User: My target is an HTH MerR-type domain-containing protein from Actinomycetes, possibly just one domain of it, and my binder is a nanobody.

Target sequence: MLIGEFAHRTGVSARALRHYEDQGLLEPVRDTNGYRHYDASDVTVVDQIQAMISAGLGTNMIRRYLDCARTGVHGTSLELCPDLRSELDRIAARLTRQQAAVAATRQRLAELTGTQLVTDERADTLG

Starting nanobody: QVQLVETGGGLVQAGGSLRLSCAASGRPIEFYSMAWFRQAPGTEREFVALIFRAGYTEYADSVKGRFVISRDNDKNMAYLQMNSLKSEDTAIYYCGARNASSSYDVTEAEGWKYWGQGTQVTVSS

Predicted complex (target, then binder):
């Protein structure tokens, strides 16, 4: 299927699909006129790319770990590669730090305005 | 599109070693998982070895412990080091590339989009 039909089927813009190609994430076959041809297996690749973007992976990591993605009866999972778990742990740690920073910012704002926030006493904010 | 050219085939005695090279052009090799398949006369292409983009490797049982696949992204090359060669290793060896997870098993030739022309390996007794 050509890029327009493929974009409609995947719910991903043609601009995003061209970007995926430029980044080495998805490479359609080109015909003699240079038009991109996608097949049914390329739908699965787009789903895997979107899952990894949603998990907060950058382009270089997505490219390296696309081979780890598995599509089964329960959807797409990233179970094949031990190094990916380490990368997900690093992402989770970064998100925990960001959450703490946001919470600290909200608390400082509350102190300036005289508003007492309903605080979550979280172990990760106290160390 | 990526183009692949295999080199390093030839005639070698049983028990010997040979190193195959796969030169990529047109696209960076780091965009692809790389594999070696082989085909003896009257057979279909059979899986030999693969190396994922993250560097993980898989081998056919018949070559495990004797063959080593590797890649050099800076040189745009993939390699197959073949040791302890046997007469049953005689075949045309093909370098393959893919940049997508597909419904095909990675050990099946149908899952690989780009192929080189092949290089002949002949193991004499």
């Amino acid at each position: 299927m050509l890029i327009g039909e493929f974009a409609h089927r995947t719910g991903v813009s043609a601009r995003a699909l061209r970007h995926y190609e430029d980044q080495g994430l998805l490479e359609p076959v080109r015909d003699t006129n240079g038009y991109r041809h996608y097949d049914a297996s390329d739908v699965t690749v787009v789903d895997q790319i979107q899952a990894m973007i949603s998990a907060g992976l950058g382009t270089n990591m997505i490219r390296r770990y696309l081979d780890c993605a598995r599509t089964g009866v329960h959807g797409t999972s990233l179970e094949l590669c031990p190094d990916l778990r380490s990368e997900l742990d690093r992402i989770a740690a970064r998100l925990t730090r960001q959450q703490a920073a946001v919470a600290a910012t909200r608390q400082r704002l509350a102190e300036l305005t005289g508003t007492q926030l309903v605080t979550d006493e979280r172990a990760d904010t106290l160390g | 599109q990526v183009q692949l050219v295999e080199t390093g085939g030839g005639l070698v005695q049983a028990g010997g070693s040979l190193r195959l090279s796969c030169a990529a052009s047109g696209r960076p090799i780091e965009f692809y998982s790389m594999a070696w398949f082989r085909q003896a006369p009257g057979t279909e292409r059979e899986f030999v070895a693969l190396i994922f983009r993250a560097g993980y490797t898989e081998y056919a049982d018949s070559v495990k412990g004797r063959f080593v696949i590797s890649r050099d992204n800076d040189k745009n090359m993939a390699y197959l080091q073949m040791n302890s060669l046997k007469s049953e290793d005689t075949a045309i060896y093909y370098c393959g590339a893919r940049n997508a997870s597909s419904s095909y098993d990675v050990t099946e030739a149908e899952g690989w989009k780009y192929w080189g022309q092949g290089t002949q390996v002949t193991v004499s007794s």

What is the site like?

Expert: It is mostly helical, with some loop and strand, and includes target residues Glu21 to Gly24, Glu27, Ser41, Gln48 and Arg63 to Thr71. Numbering is sequential along each chain, without an antibody scheme. All structures and outcomes here are computed, not measured.

User: Does R27K+Y32R+N99R strengthen or weaken the complex?

Expert: It is predicted to weaken it greatly, so the starting design remains the parent sequence, the best so far. In the parent, target Glu27 forms a salt bridge with binder Arg27, hydrogen-bonds to Tyr32 and rests against Asn99. The variant has no reliable pose, suggesting that positive charge alone cannot replace this arrangement.

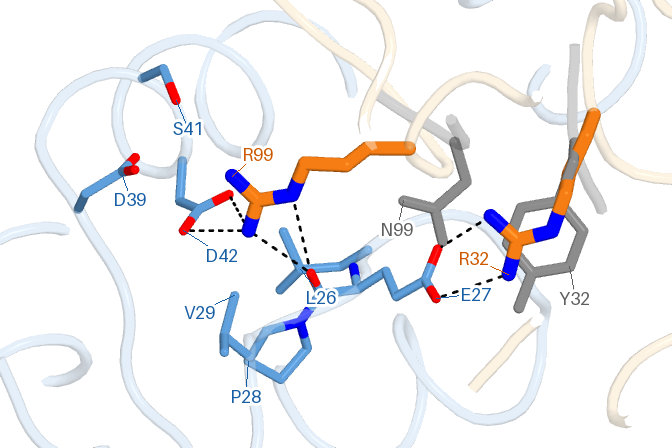
N99R and Y32R near target Glu27, Pro28 and Asp42, with old side chains gray, new ones orange and target residues blue. Each close-up shows one of several predicted models, with close polar atoms joined by dashes; only those that persist from model to model count as bonds in the text.

User: Is F52Y harmful or helpful?

Expert: Neither; it is predicted to be roughly neutral and is not kept. Either ring at this CDR2 position lies against target Asp67, and the added hydroxyl finds no hydrogen bond to the target. Binder Asn99 gains one to the target's Glu27 backbone, without evident benefit.

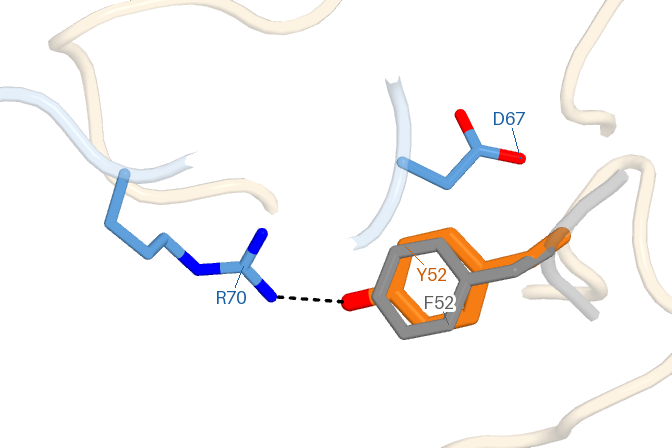
F52Y beside target Asp67 and Arg70.

User: With S33A+F52Y+A54S, would the complex be more or less stable?

Expert: More stable, by prediction, and this becomes the parent sequence. Binder Ala33 gives up serine's hydrogen bond to target Asp67, while Tyr52 keeps the ring contact there. Where Ala54 simply touched target Arg64, Ser54 adds a backbone-to-backbone hydrogen bond and reaches Tyr65. Binder Asn99 also bonds to the target's Gly24 backbone. CDR2 may sit more snugly, but no single mutation can take the credit.

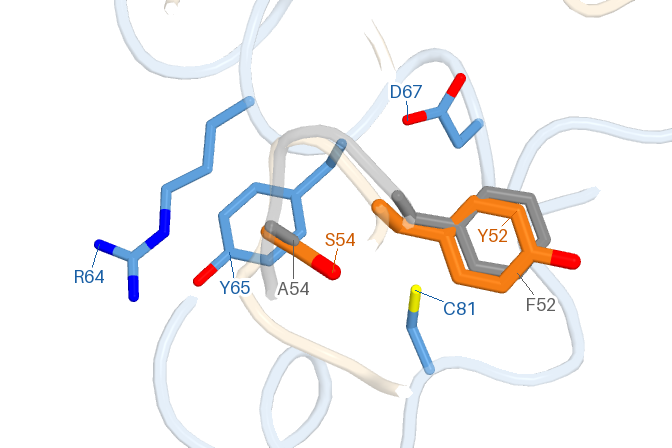
A54S and F52Y with target Arg64, Tyr65 and Asp67.

User: Does F31L give the target a stronger partner than the parent sequence?

Expert: No, a far weaker one is predicted, and it is dropped. Phe31 in CDR1 lies against target Gln23, Gly24 and Arg63, bridging separate stretches of the chain. With leucine, the binder cannot be placed with confidence. The broad, flat ring probably spans a gap that a smaller, branched side chain cannot.

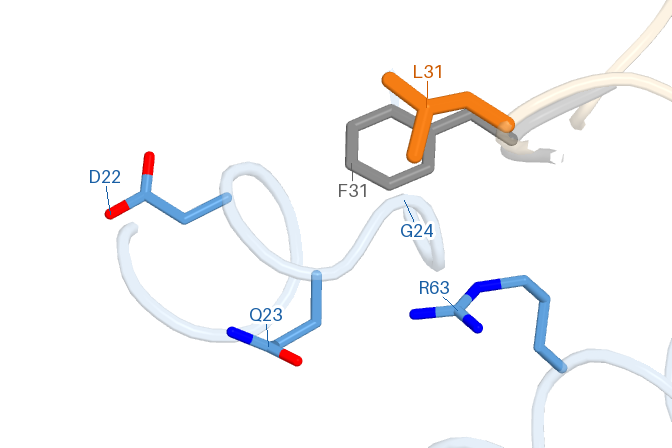
F31L among target Asp22, Gln23, Gly24 and Arg63.

User: Does V106Y strengthen or weaken the complex?

Expert: It strengthens the modelled complex and joins the parent sequence. Val106 in CDR3 has no lasting target contact, whereas tyrosine touches target Asp67 and hydrogen-bonds to it. Its length and hydroxyl apparently bring a donor within reach of that acidic residue. Elsewhere, binder Tyr104 gains a hydrogen bond to target Gln48, and binder Arg27 settles against target Glu27 as Asn99 eases away.

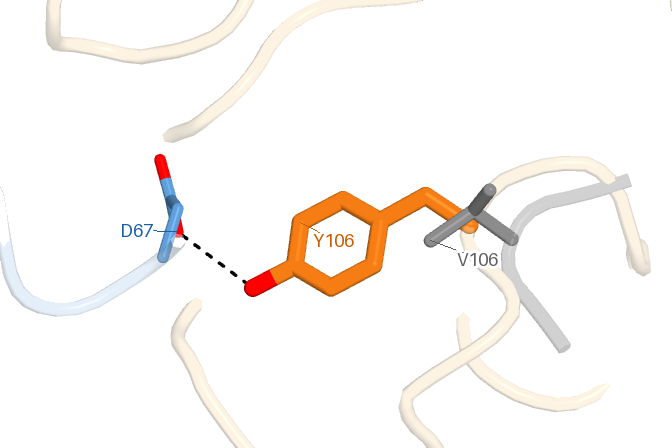
V106Y beside target Asp67.

User: Is F31L+S54P+N99I harmful or helpful?

Expert: Very harmful in the prediction, so the parent stays. No dependable pose emerges. The binder loses the Phe31 ring, and proline constrains the backbone where Ser54 bonds to target Arg64; Asn99 only grazes target Gly24 and Glu27. Given its earlier round, F31L could be enough to explain this.

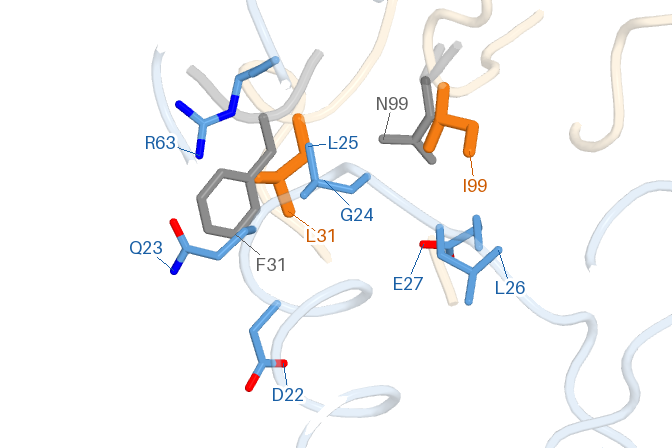
F31L and N99I near target Gln23, Gly24, Glu27 and Arg63.

User: Would S54N+S101K+Y104F make the complex more or less stable?

Expert: Much less stable, as computed, and it is set aside. Binder Asn54 touches target Arg64 without Ser54's backbone bond, and Lys101, like serine, merely skims the surface. Phe104 loses Tyr104's hydrogen bonds to target Gln48 and the Thr71 backbone, along with its Arg70 contact. Binder Tyr106 also leaves target Asp67, so the damage may be shared between CDR2 and CDR3.

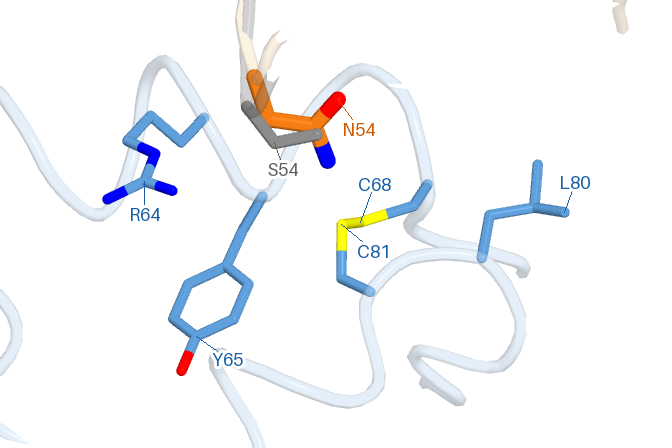
S54N near target Arg64, Tyr65 and Cys81.

User: Does R27H+E30W+S102N make a stronger partner than the parent sequence?

Expert: No, a much weaker one is expected, so the parent stands. His27 loses the salt bridge to target Glu27, and Trp30 trades the one to target Arg63 for simple contact. Binder Phe31 also slips off target Gln23 and Arg63. Position 102 moves from target Ser41 to Thr44 and bonds to Gln48, but binder Tyr104 loses its own bond there.

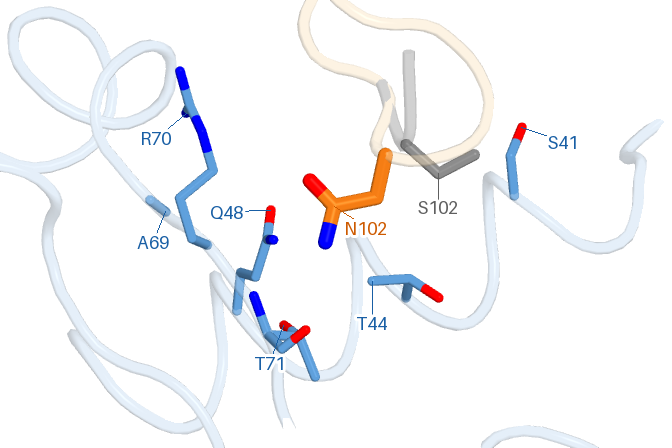
S102N near target Ser41, Thr44 and Gln48.

User: Does Y32G+A33S+S101I strengthen or weaken the complex?

Expert: It sharply weakens predicted binding and is not kept. No convincing pose is found. Binder Ala33 and Ser101 only brush the target, while Tyr32 presses on and hydrogen-bonds to target Glu27. Removing that side chain is a plausible cause, though it is not isolated.

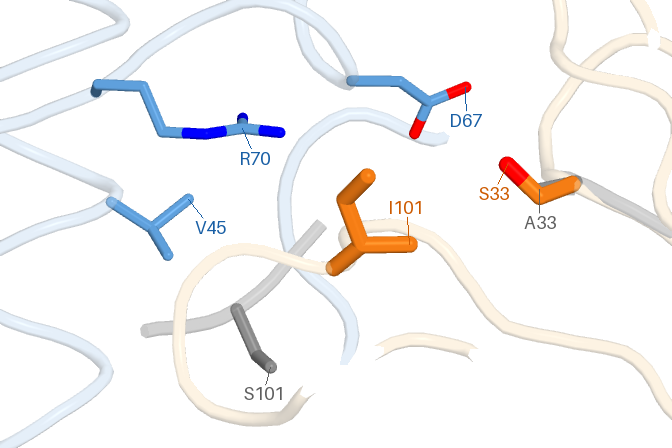
S101I and A33S laid onto the parent's pose, near target Val45, Asp67 and Arg70.

User: Is F31L+Y52F+Y56G harmful or helpful?

Expert: It is predicted to be very harmful, leaving the parent unchanged. The pose becomes uncertain. Binder Tyr56 has no steady contact in the parent, and phenylalanine and tyrosine at 52 behaved alike earlier against target Asp67, so suspicion falls mainly on losing the Phe31 ring.

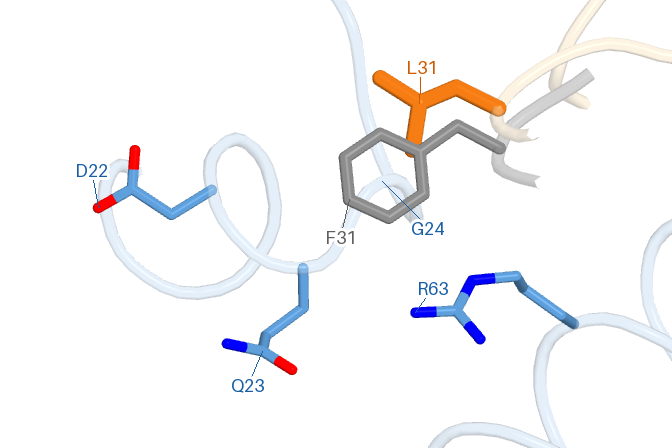
F31L with target Asp22, Gln23, Gly24 and Arg63.

User: With F31R+R53F+N99D, would the complex be more or less stable?

Expert: Far less stable, by prediction, and it is discarded. In the parent, Arg53 of CDR2 forms a salt bridge with target Asp67 and bonds to the Gly24 and Arg63 backbones, which a phenylalanine side chain cannot do. Binder Arg31 and Asp99 might also be repelled by target Arg63 and Glu27, respectively, but no trustworthy pose shows this.

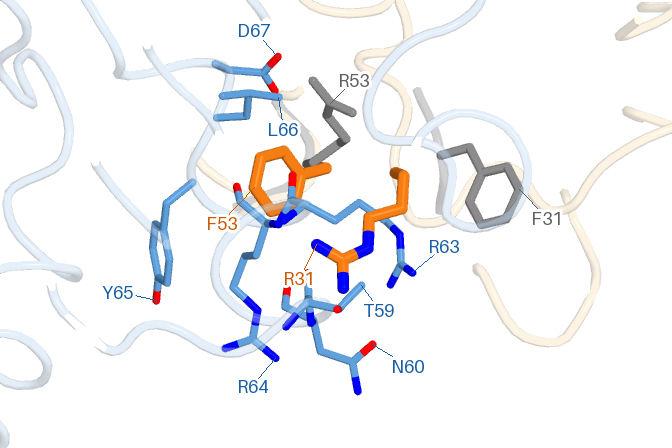
R53F and F31R laid onto the parent's pose, near target Arg63, Arg64 and Asp67.

User: Does Y32D+Y56V+Y104G give the target a stronger partner?

Expert: No, the modelled partner is far weaker, and the parent stays. It has no settled pose. Asp32 puts an acid where tyrosine bonded to target Glu27, and Gly104 removes the side chain lying by target Gln48, Arg70 and Thr71. Either could matter more than replacing binder Tyr56, which lacks steady contacts.

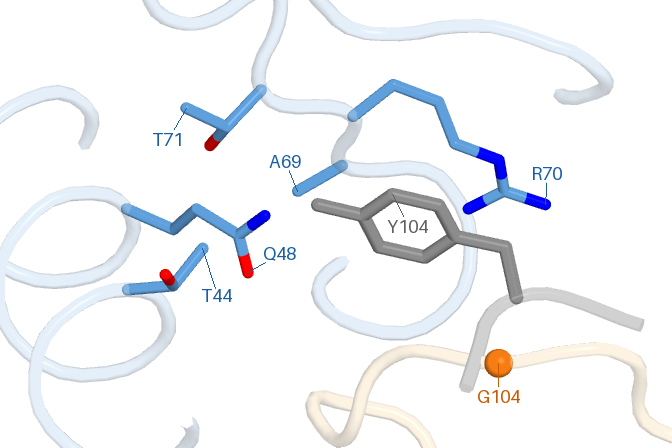
Y104G laid onto the parent's pose, near target Gln48, Arg70 and Thr71.

User: Does R53Y strengthen or weaken the complex?

Expert: It greatly weakens the computed complex and is rejected. No reliable placement remains. Tyrosine has neither arginine's charge for target Asp67 nor its spread of donors for the Gly24 and Arg63 backbones. This round isolates binder Arg53 and suggests that it anchors the interface through chemistry an aromatic ring cannot supply.

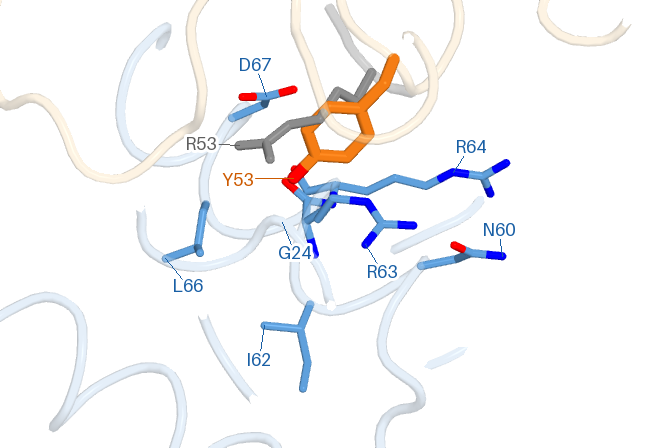
R53Y among target Gly24, Arg63, Arg64 and Asp67.

User: Is R27I+Y52W+S102D harmful or helpful?

Expert: Severely harmful, the prediction says, so none is kept. Ile27 cannot reproduce arginine's salt bridge to target Glu27 or its bond to the Glu21 backbone. Trp52 adds bulk by target Asp67, and Asp102 adds charge by target Ser41. Without a credible pose, their shares are unclear.

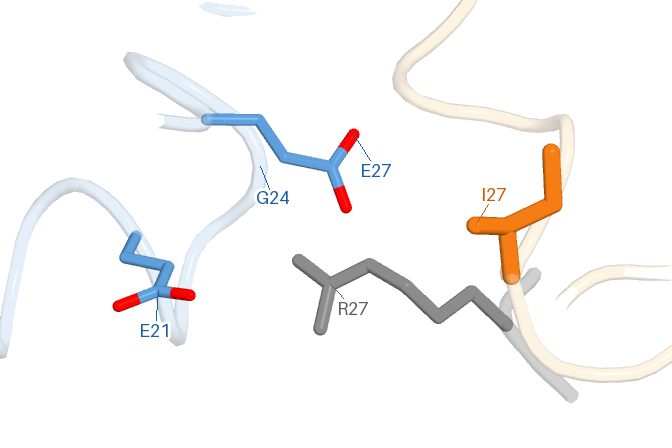
R27I laid onto the parent's pose, near target Glu21, Gly24 and Glu27.

User: Would R27H+Y52R+K113R make the complex more or less stable?

Expert: Less stable in the prediction, so the parent holds. Arg113 keeps lysine's bond to the backbone of target Glu27 and adds a salt bridge, while Arg52 stays against target Asp67 and bonds to its backbone. However, His27 only grazes target Glu27, and binder Tyr104 lets go of target Gln48, Arg70 and Thr71. Those losses seem to outweigh the gains.

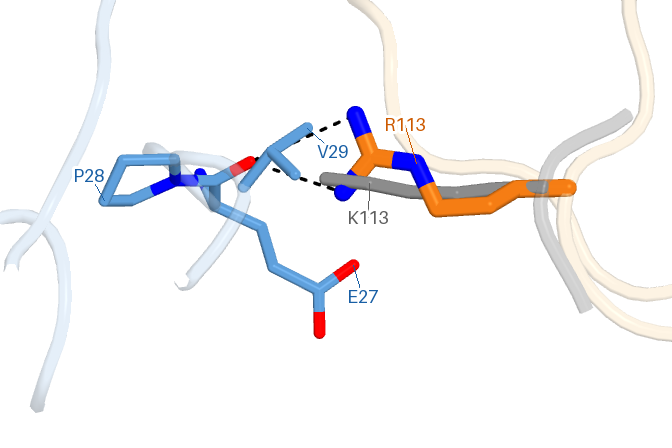
K113R beside target Glu27, Pro28 and Val29.

User: Does F31N+Y32H+A33S make a stronger partner than the parent sequence?

Expert: No, a far weaker one is predicted, and it is dropped. His32 preserves tyrosine's contacts with target Glu27, and Ser33 regains a bond to target Asp67, but Asn31 scarcely reaches target Gly24 and Arg63. The pose shifts, breaking binder Glu30's salt bridge to target Arg63 and binder Arg53's bond to target Gly24. This fits the idea that Phe31 seats the binder.

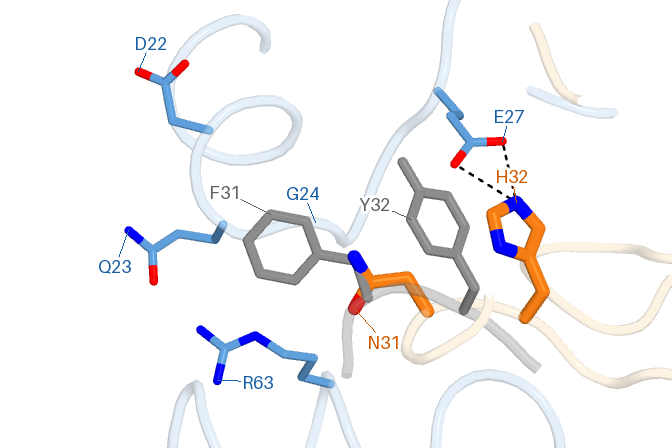
F31N and Y32H near target Gly24, Glu27 and Arg63.

User: Does Y32F+Y52E+S102D strengthen or weaken the complex?

Expert: It is expected to weaken it greatly, so the parent stays. No clear pose results. Phe32 lacks the hydroxyl for bonding to target Glu27, Glu52 brings like charge toward target Asp67, and Asp102 replaces a neutral contact with target Ser41. Any of these could contribute.

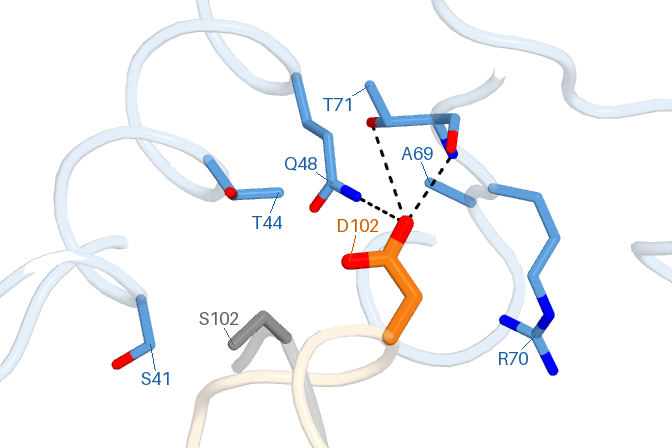
S102D near target Ser41, Thr44 and Gln48.

User: Is F31L alone harmful or helpful now that the parent carries Tyr106?

Expert: Again very harmful by prediction, and it is not kept. This time there is a pose: leucine touches only target Gly24, whereas phenylalanine also covers Asp22, Gln23 and Arg63. Binder Glu30 loses its salt bridge to target Arg63, and binder Tyr104 its bond to target Gln48, so the ring seems to support contacts beyond its own.

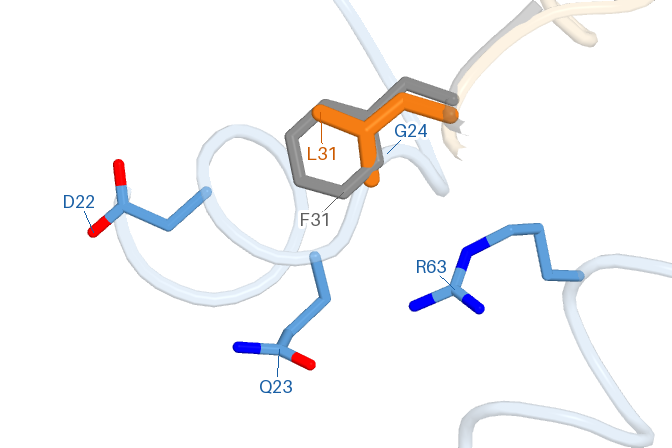
F31L beside target Asp22, Gln23, Gly24 and Arg63.

User: Which design is best overall?

Expert: The one carrying S33A+F52Y+A54S+V106Y. It is predicted to bind far better than the starting nanobody, with a confidently modelled interface.

Its sequence: QVQLVETGGGLVQAGGSLRLSCAASGRPIEFYAMAWFRQAPGTEREFVALIYRSGYTEYADSVKGRFVISRDNDKNMAYLQMNSLKSEDTAIYYCGARNASSSYDYTEAEGWKYWGQGTQVTVSS

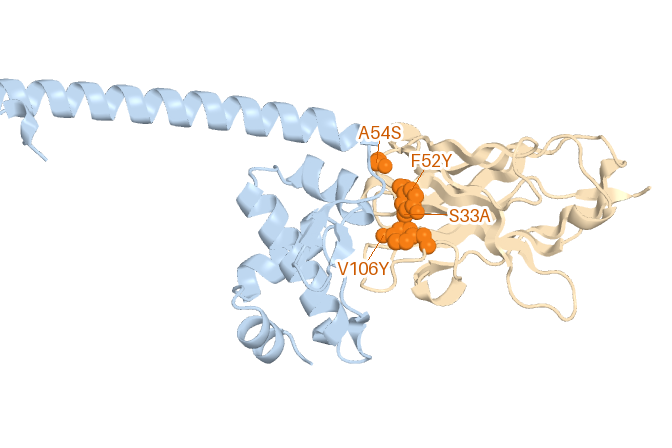
The whole complex, with the target pale blue, the binder pale orange and the side chains of S33A+F52Y+A54S+V106Y as orange spheres.

User: What does this target want from a binder?

Expert: The predictions most clearly favor three binder residues, each isolated by a single mutation. Phe31 lays an aromatic ring across target Asp22 to Gly24 and Arg63. Arg53 supplies positive charge for target Asp67 and donors for nearby backbone. Tyr106 reaches that same aspartate with a hydrogen bond.

Combined mutations give less direct support for binder Arg27 and Tyr32 around target Glu27, acidic Glu30 opposite target Arg63, small Ser54 against the target's Arg64 backbone, and Tyr104 by target Gln48 and Thr71. Binder position 52 accepts phenylalanine or tyrosine.

The predictions disfavor leucine at 31 and an aromatic replacement for Arg53. More tentatively, they argue against polar residues at 31, acids facing target Glu27 or Asp67, and new polar contacts gained at the expense of those that binder Arg27 and Tyr104 already make.